The target is an excisionase family DNA-binding protein from Nesterenkonia, possibly a single domain of it. The site combines hydrophobic side chains on its helices with neighbouring loops that carry several charged residues.

Target sequence: MNDPRLIDDLLEGFPDLATPQEVGDLLRVGIVTINKWMRSGHIPSIRAGLRVNRIPKKELREFLLNADEMKDPDAEARDEKEGSGSDE

The binder is a 119-residue nanobody (VHH), which starts as: EVQLVESGGGLVQAGGSLRLFCAASGFTFSTGNMAWLRQAPGKRREWVALIDSEGDTRYAKSVKDRFTISRDNAKNTVSLQMNSLKPEDTAIYFCAKLTASPSGLSLSWGQGTQVTVSS

The two are predicted to dock like this:
């Protein structure tokens, strides 16, 4: 589990309900990947309208507290193309 | 596997400058999101600066306008130029790689380099 204070510092000033783009900008991850993670249930989101989703800061914090240490640092960029994120 | 080796730390007088270097290997550096963190004695590790693969930067308020993060994709290095150093900047400085995945956020960092700022 990541250090909660590091995660809280990362989220300082972040919106209470963020757009997928805002989360992608925070994590330096493309919008296509963020949307994929939302559809697969990896990042919690709520529906704010027809096909309009938001990511609550509280749920984003819980997501970021999960540490995936020692994982291939290129996995995110490469795996998007190969579907390595698999549906879970 | 990710390897990050920091260097350039040392003892410097308040008001002085120091440049840290981070040699990175074990991943595609040009697409990596990189950062510097620091940990002062008795305190928690904290963010100092971040730089993404496109070169966009972010800084902690305590170091903004004094520190500059940069990257050299040809040499696989990240640098931290530290100017106008203060005793409160005394810490071990860590180079880090940030990876977001479906499972959460992964941080990889090196062993760190000590920076000591004397008054």
């Amino acid at each position: 589990m990541n250090d909660p204070r590091l995660i809280d510092d990362l989220l300082e000033g972040f919106p209470d309900l963020a757009t997928p783009q805002e989360v992608g900008d925070l994590l330096r991850v493309g919008i296509v990947t963020i949307n994929k993670w939302m559809r697969s249930g990896h990042i919690p989101s709520i529906r704010a309208g027809l096909r309009v989703n938001r990511i609550p800061k509280k749920e984003l914090r819980e997501f970021l507290l999960n540490a995936d240490e020692m994982k291939d640092p290129d996995a995110e960029a490469r795996d998007e193309k190969e579907g390595s994120g698999s549906d879970e | 596997e990710v390897q990050l080796v920091e260097s350039g730390g040392g003892l410097v007088q308040a008001g002085g400058s120091l440049r840290l270097f981070c040699a990175a290997s074990g991943f595609t550096f040009s697409t990596g999101n990189m950062a510097w963190l620091r940990q002062a004695p008795g305190k928690r590790r904290e963010w100092v600066a971040l730089i993404d693969s496109e070169g966009d930067t972010r800084y902690a308020k305590s170091v903004k306008d004094r520190f500059t993060i940069s990257r050299d994709n040809a040499k696989n290095t990240v640098s931290l130029q530290m100017n106008s150093l203060k005793p409160e900047d005394t810490a071990i400085y860590f180079c880090a790689k940030l990876t977001a995945s479906p499972s959460g956020l992964s941080l990889s960092w090196g062993q760190g380099t000590q920076v000591t700022v004397s008054s």

Numbering is sequential along each chain, with no antibody scheme. All structures and outcomes here are computed, and no experiment has checked the predicted effects on binding. Each step makes one substitution in the parent, meaning the best design so far.

## Step 1: S106L

Binder S106, in CDR3, rests against target D68 and hydrogen-bonds to its backbone. What does S106L do?

The rank is about the same, and the parent stays. L106 has no steady contact, but the pose shifts and binder R58 gains a hydrogen bond to the backbone of target L10, perhaps offsetting the loss.

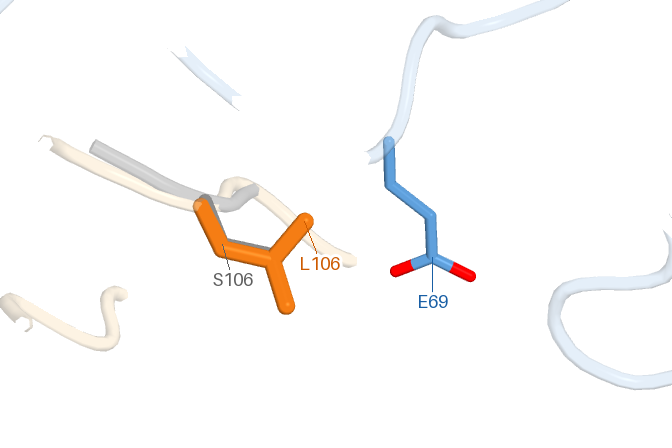
S106L near target E69, overlaid in the new pose, with the old side chain gray, the new one orange and target residues blue. Here and below, any dashes link polar atoms that lie close in one sampled model; the discussion ignores those that don't recur across predictions.

## Step 2: D52L

In CDR2, binder D52 forms a salt bridge with target R28. How does D52L fare?

It ranks far lower, and the binder cannot be placed reliably. Leucine cannot pair with arginine's positive charge, so the missing salt bridge is the likely cause.

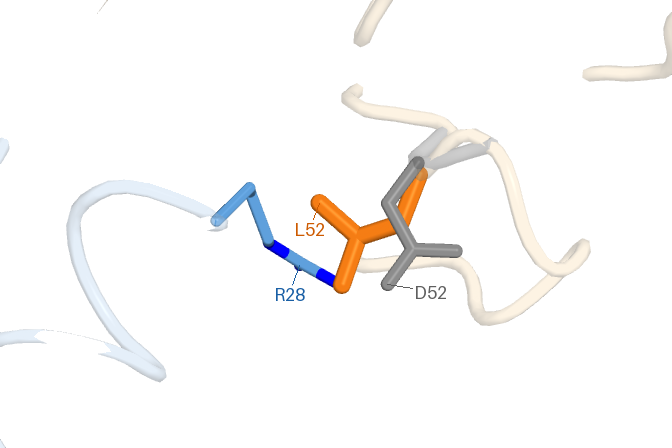
D52L beside target R28, overlaid on the parent's pose.

## Step 3: T99R

Binder T99, in CDR3, has no consistent contact with the target. What follows from T99R?

The modelled interface improves, and this variant becomes the parent. R99 lies against target M70, probably because the longer side chain spans a gap that threonine cannot.

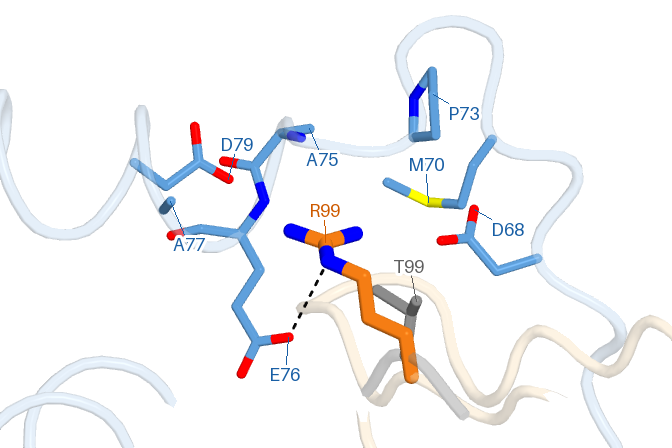
T99R with target residues including D68, M70 and P73.

## Step 4: L107H

Binder L107, also in CDR3, sits against target N2. What is the effect of L107H?

The predicted effect is strongly negative, with no dependable pose. A flat, polar ring may be a poor replacement for leucine in supporting the loop.

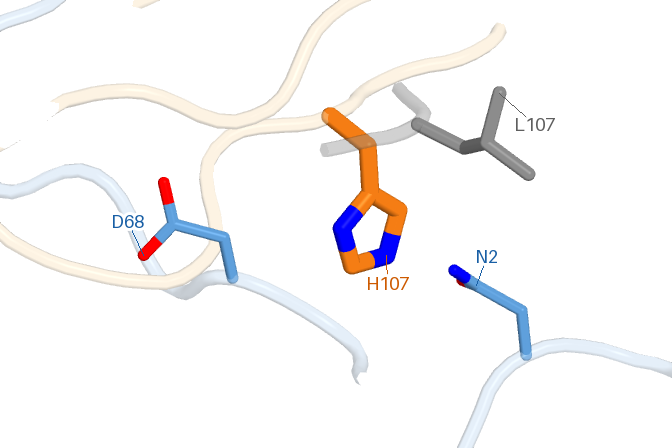
L107H near target N2 and D68, in the parent's pose.

## Step 5: L107T

How does L107T, a smaller side chain, compare with the binder leucine that touches target N2?

It ranks far lower, and the binding mode is uncertain. Threonine is polar and branches next to the backbone, so it probably cannot fill the same space.

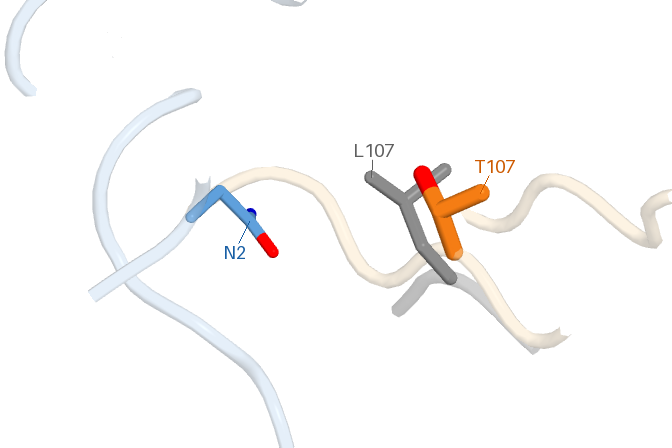
L107T beside target N2, overlaid on the parent's pose.

## Step 6: L107G

What if L107G removes the binder side chain next to target N2 altogether?

The modelled interface deteriorates sharply, leaving no trustworthy placement. Histidine, threonine and glycine all lack leucine's aliphatic bulk, which may support CDR3 itself. The contact with N2 alone hardly explains such large losses.

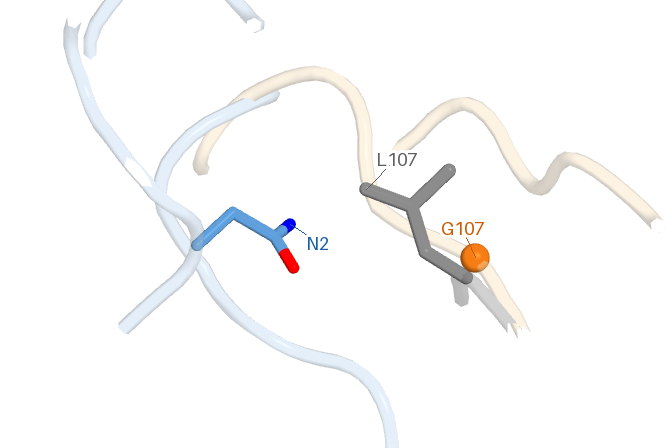
L107G and target N2, shown in the parent's pose.

## Step 7: L105F

Binder L105, in CDR3, nestles against target L64, while its backbone hydrogen-bonds to target N2 and the backbones of N66 and D68. What does L105F do?

It ranks lower. F105 keeps those interactions and also reaches target I7, so the contacts do not explain the drop. The rigid ring may fit the space less comfortably.

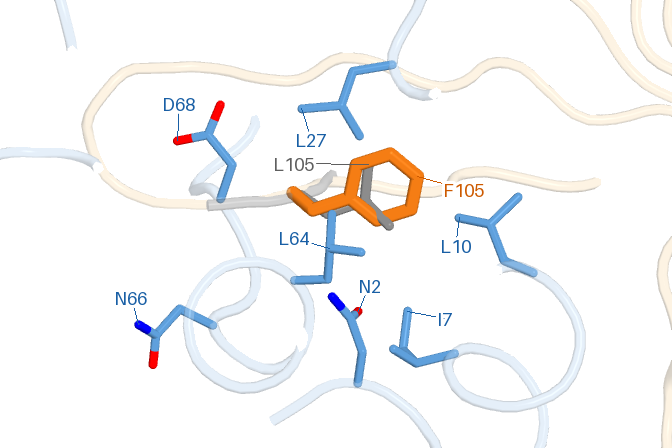
L105F among target residues including N2, I7, L64, N66 and D68.

## Step 8: L105Q

How does L105Q affect the same binder position, where leucine meets target L64?

The predicted effect is strongly negative, and no reliable complex emerges. Glutamine probably brings a polar amide into a hydrophobic spot, where it sheds water without finding good hydrogen-bond partners.

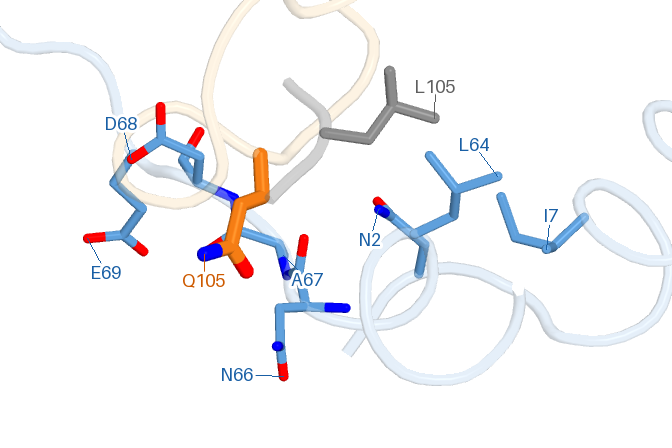
L105Q in the parent's pose, with target residues including I7, L64 and N66.

## Step 9: F27I

In CDR1, binder F27 leans on target P73. What happens with F27I?

The variant ranks far lower, and I27 makes no lasting target contact. Aromatic rings often stack well on proline, and the shorter isoleucine may lose that contact while also altering the shape of CDR1.

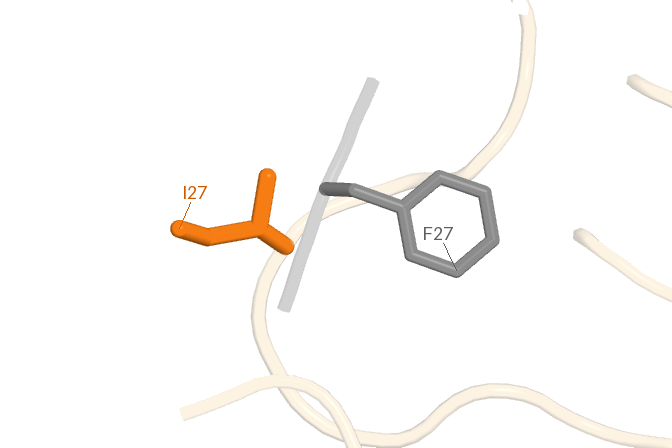
F27I overlaid in the new pose, with no target residue close enough to draw.

## Step 10: A100L

Binder A100, in CDR3, touches target L27 and W37. How does the larger side chain of A100L compare?

The modelled interface deteriorates. L100 keeps both neighbours and adds target V29 and F63, while binder N33 gains a hydrogen bond to the backbone of target R28. These gains do not account for the result, though crowding of the hydrophobic patch might.

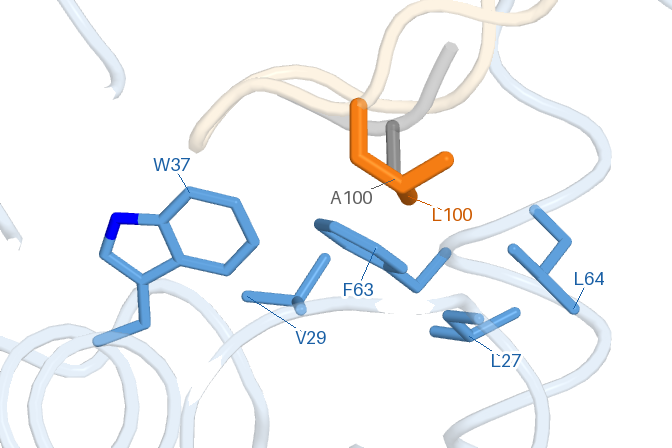
A100L with target L27, V29, W37, F63 and L64.

## Step 11: G26S

Binder G26, in CDR1, only grazes target P73. What comes of G26S?

The predicted effect is negative. S26 has no steady partner, and CDR3 loses the hydrogen bonds from binder S101 to target D68 and from binder L105 to the backbones of target N66 and D68. Glycine may allow a backbone shape that helps seat the other loops.

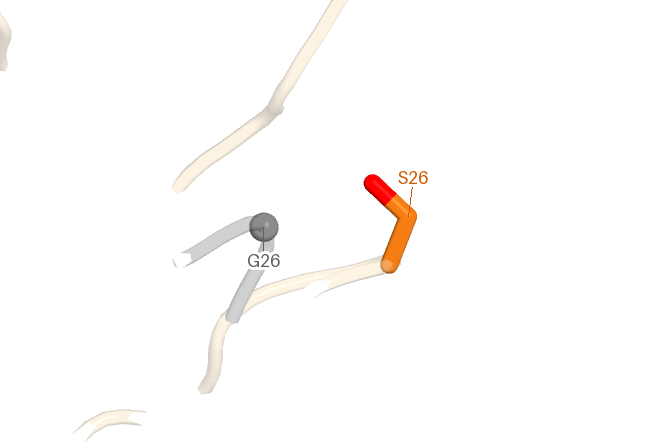
G26S, with no target residue near enough to be shown.

## Step 12: G104Q

Binder G104, in CDR3, brushes target F63, N66 and D68. What does G104Q do?

It ranks far lower, without a credible pose. The loop passes close to the target here, so there may be no room for glutamine, or the turn may need glycine's flexibility.

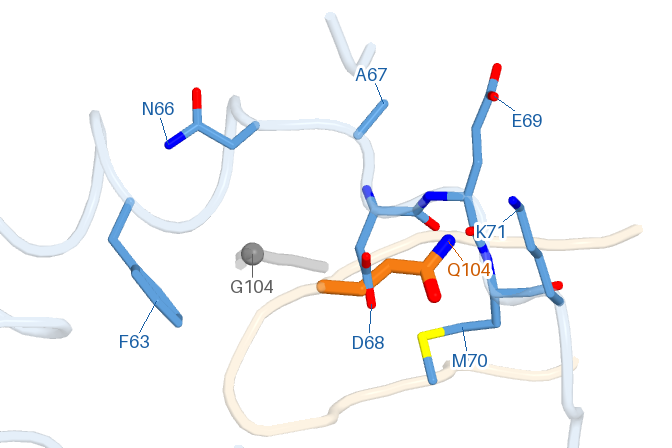
G104Q in the parent's pose, with target residues including F63, N66 and D68.

## Step 13: N33E

In CDR1, binder N33 lies against target R28. How does N33E fare?

It ranks higher and becomes the parent, keeping T99R. E33 forms a salt bridge with R28, the likely source of the gain. Binder R58 also acquires a hydrogen bond to the backbone of target L26, although it comes near the like charge of R28.

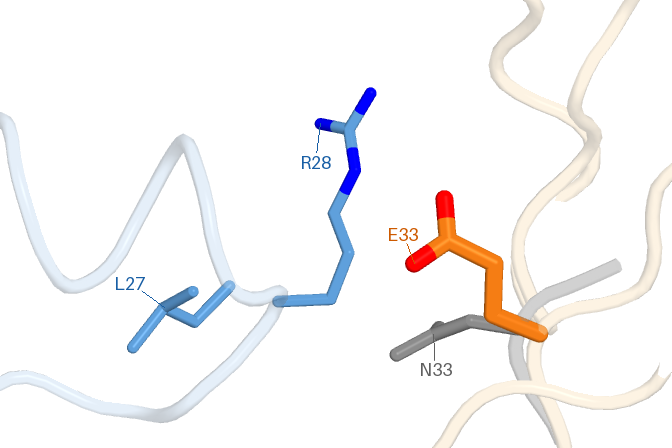
N33E with target L27 and R28.

## Step 14: L105I

Binder L105 still touches target L64 and makes backbone hydrogen bonds to N2, N66 and D68. What happens when L105I swaps in its isomer?

The modelled interface deteriorates severely, and the pose is unreliable. Size and hydrophobicity hardly change, which points to shape: branching next to the backbone may disturb both the fit and the hydrogen bonds.

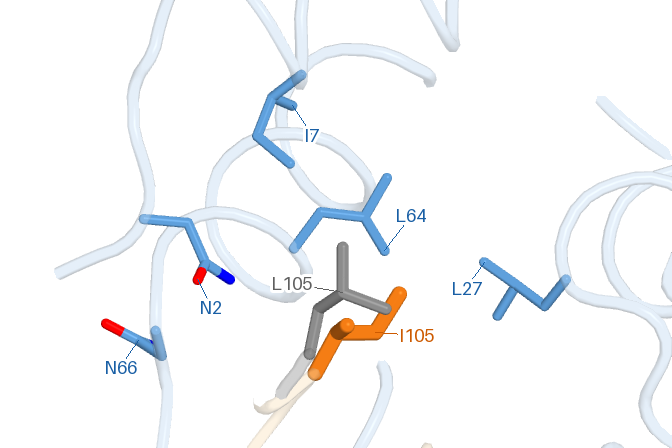
L105I with target N2, I7, L27, L64 and N66.

## Step 15: L105Y

What about L105Y, which replaces the binder leucine beside target L64 with a hydroxyl-bearing ring?

The predicted effect is strongly negative, with no convincing placement. Tyrosine may combine phenylalanine's awkward bulk with the cost of burying a polar group.

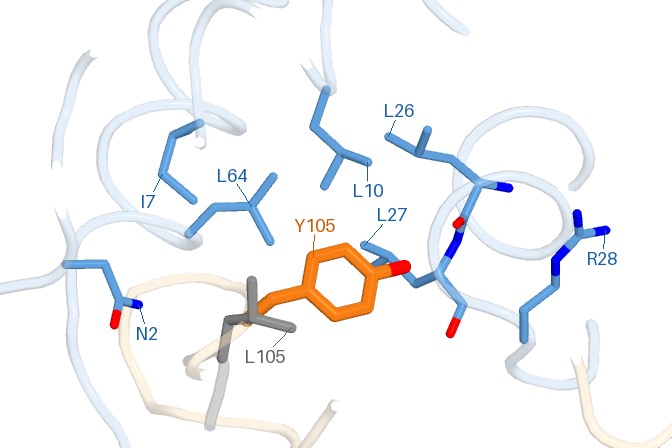
L105Y in the parent's pose, with target residues including I7, L10, L27 and L64.

## Step 16: G26D

Binder G26 makes only glancing contact with target P73. How does G26D compare?

It ranks far lower, and the complex is poorly defined. As with serine, the loss of glycine's backbone freedom is a plausible cause, perhaps compounded by a negative charge near the target's acidic tail.

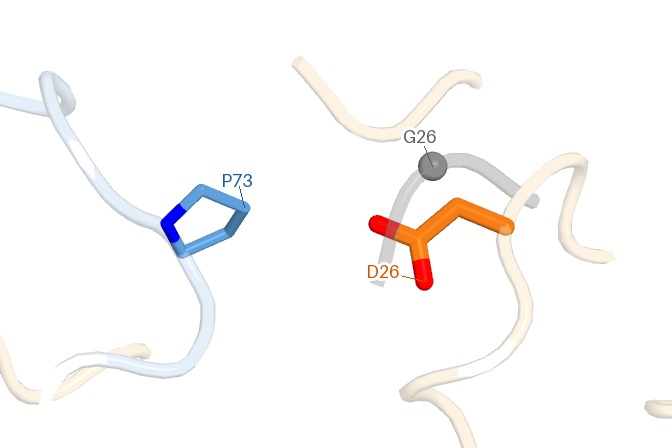
G26D near target P73, overlaid on the parent's pose.

## Step 17: R99L

In the current parent, binder R99 touches target D74 and A75 and hydrogen-bonds to the backbones of P73 and A75. What does R99L do?

The rank is essentially unchanged, so R99 stays. L99 gives up the hydrogen bonds and rests on P73. This suggests that reach matters more than positive charge at this position.

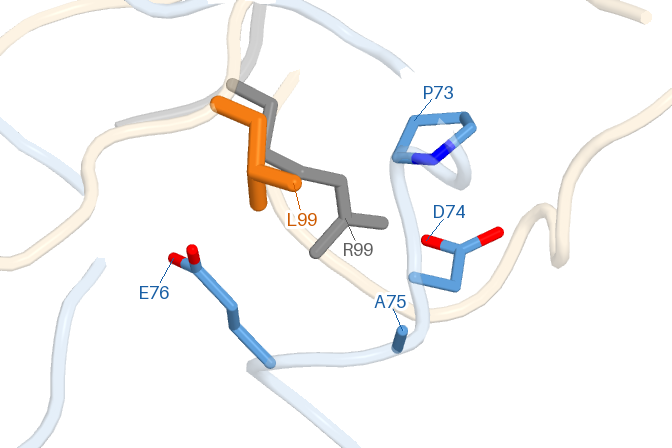
R99L with target P73, D74, A75 and E76.

## Step 18: G32Y

Binder G32, in CDR1, has no regular target contact. What follows from G32Y?

The predicted effect is positive, and the variant becomes the parent. Y32 has no steady contact either, but the pose shifts, bringing binder framework residues L37 and W109 against target L6. Hydrogen bonds from binder T28 to target D74 and from binder R99 to the backbone of target P73 disappear. The benefit seems indirect, possibly through reshaped loops.

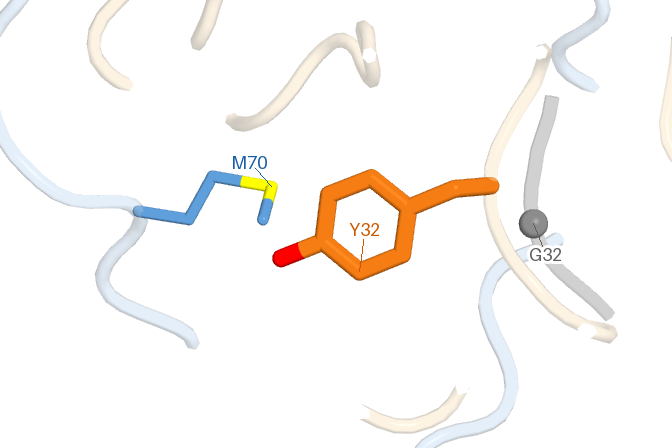
G32Y with target M70.

## Step 19: D52N

Binder D52 now shares target R28 with binder E33, each forming a salt bridge. What is the effect of D52N?

The modelled interface deteriorates. N52 still touches R28, but the pose shifts and both salt bridges vanish, as do the contacts of binder L37 with target L6 and binder R58 with R28. Asparagine keeps roughly the shape of aspartate, so this result, like D52L, points to the importance of the charge.

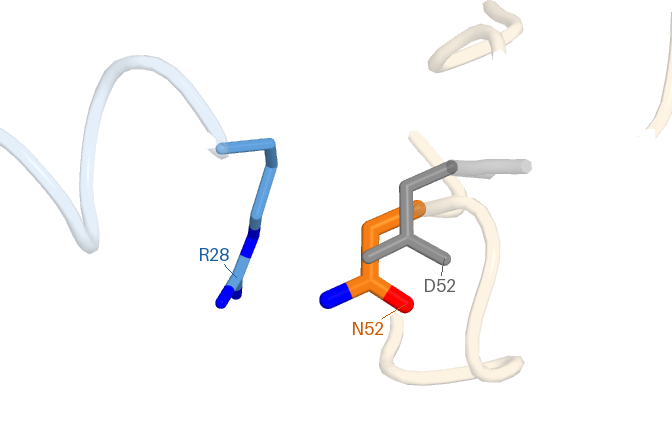
D52N with target R28.

## Which design ranks highest?

The variant from step 18 does. It carries G32Y, N33E and T99R, ranks far above the start and has a confidently predicted interface.

Final sequence: EVQLVESGGGLVQAGGSLRLFCAASGFTFSTYEMAWLRQAPGKRREWVALIDSEGDTRYAKSVKDRFTISRDNAKNTVSLQMNSLKPEDTAIYFCAKLRASPSGLSLSWGQGTQVTVSS

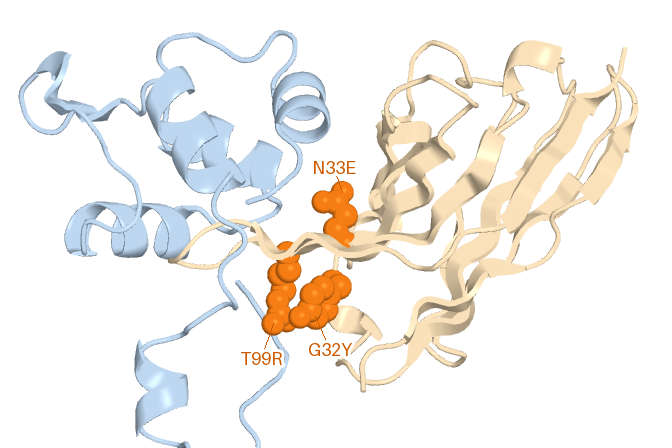
The whole final complex, with the target pale blue, the binder pale orange and the side chains that differ from the start as orange spheres.

## What does this target want from a binder?

The predictions favor acidic side chains around target R28, supplied by binder E33 and D52. They also favor a closely fitted CDR3. Binder A100 meets target L27 and W37, and binder L105 meets target L64 while its backbone bonds to N2 and N66. Binder P102 against target W37 and H42, and binder L37, W47 and W109 around target L6, extend the modelled interface, though no step tests them.

Elsewhere on the binder, the favored choices are glycine at 26 and 104, phenylalanine at 27, tyrosine at 32, leucine at 107, and arginine or leucine at 99. Several of these probably act through loop shape. The predictions argue against neutralizing 52, enlarging 100, giving 26 or 104 a side chain, or replacing the leucine at 105 or 107. At 100 and 105, fit appears to count for more than additional contacts.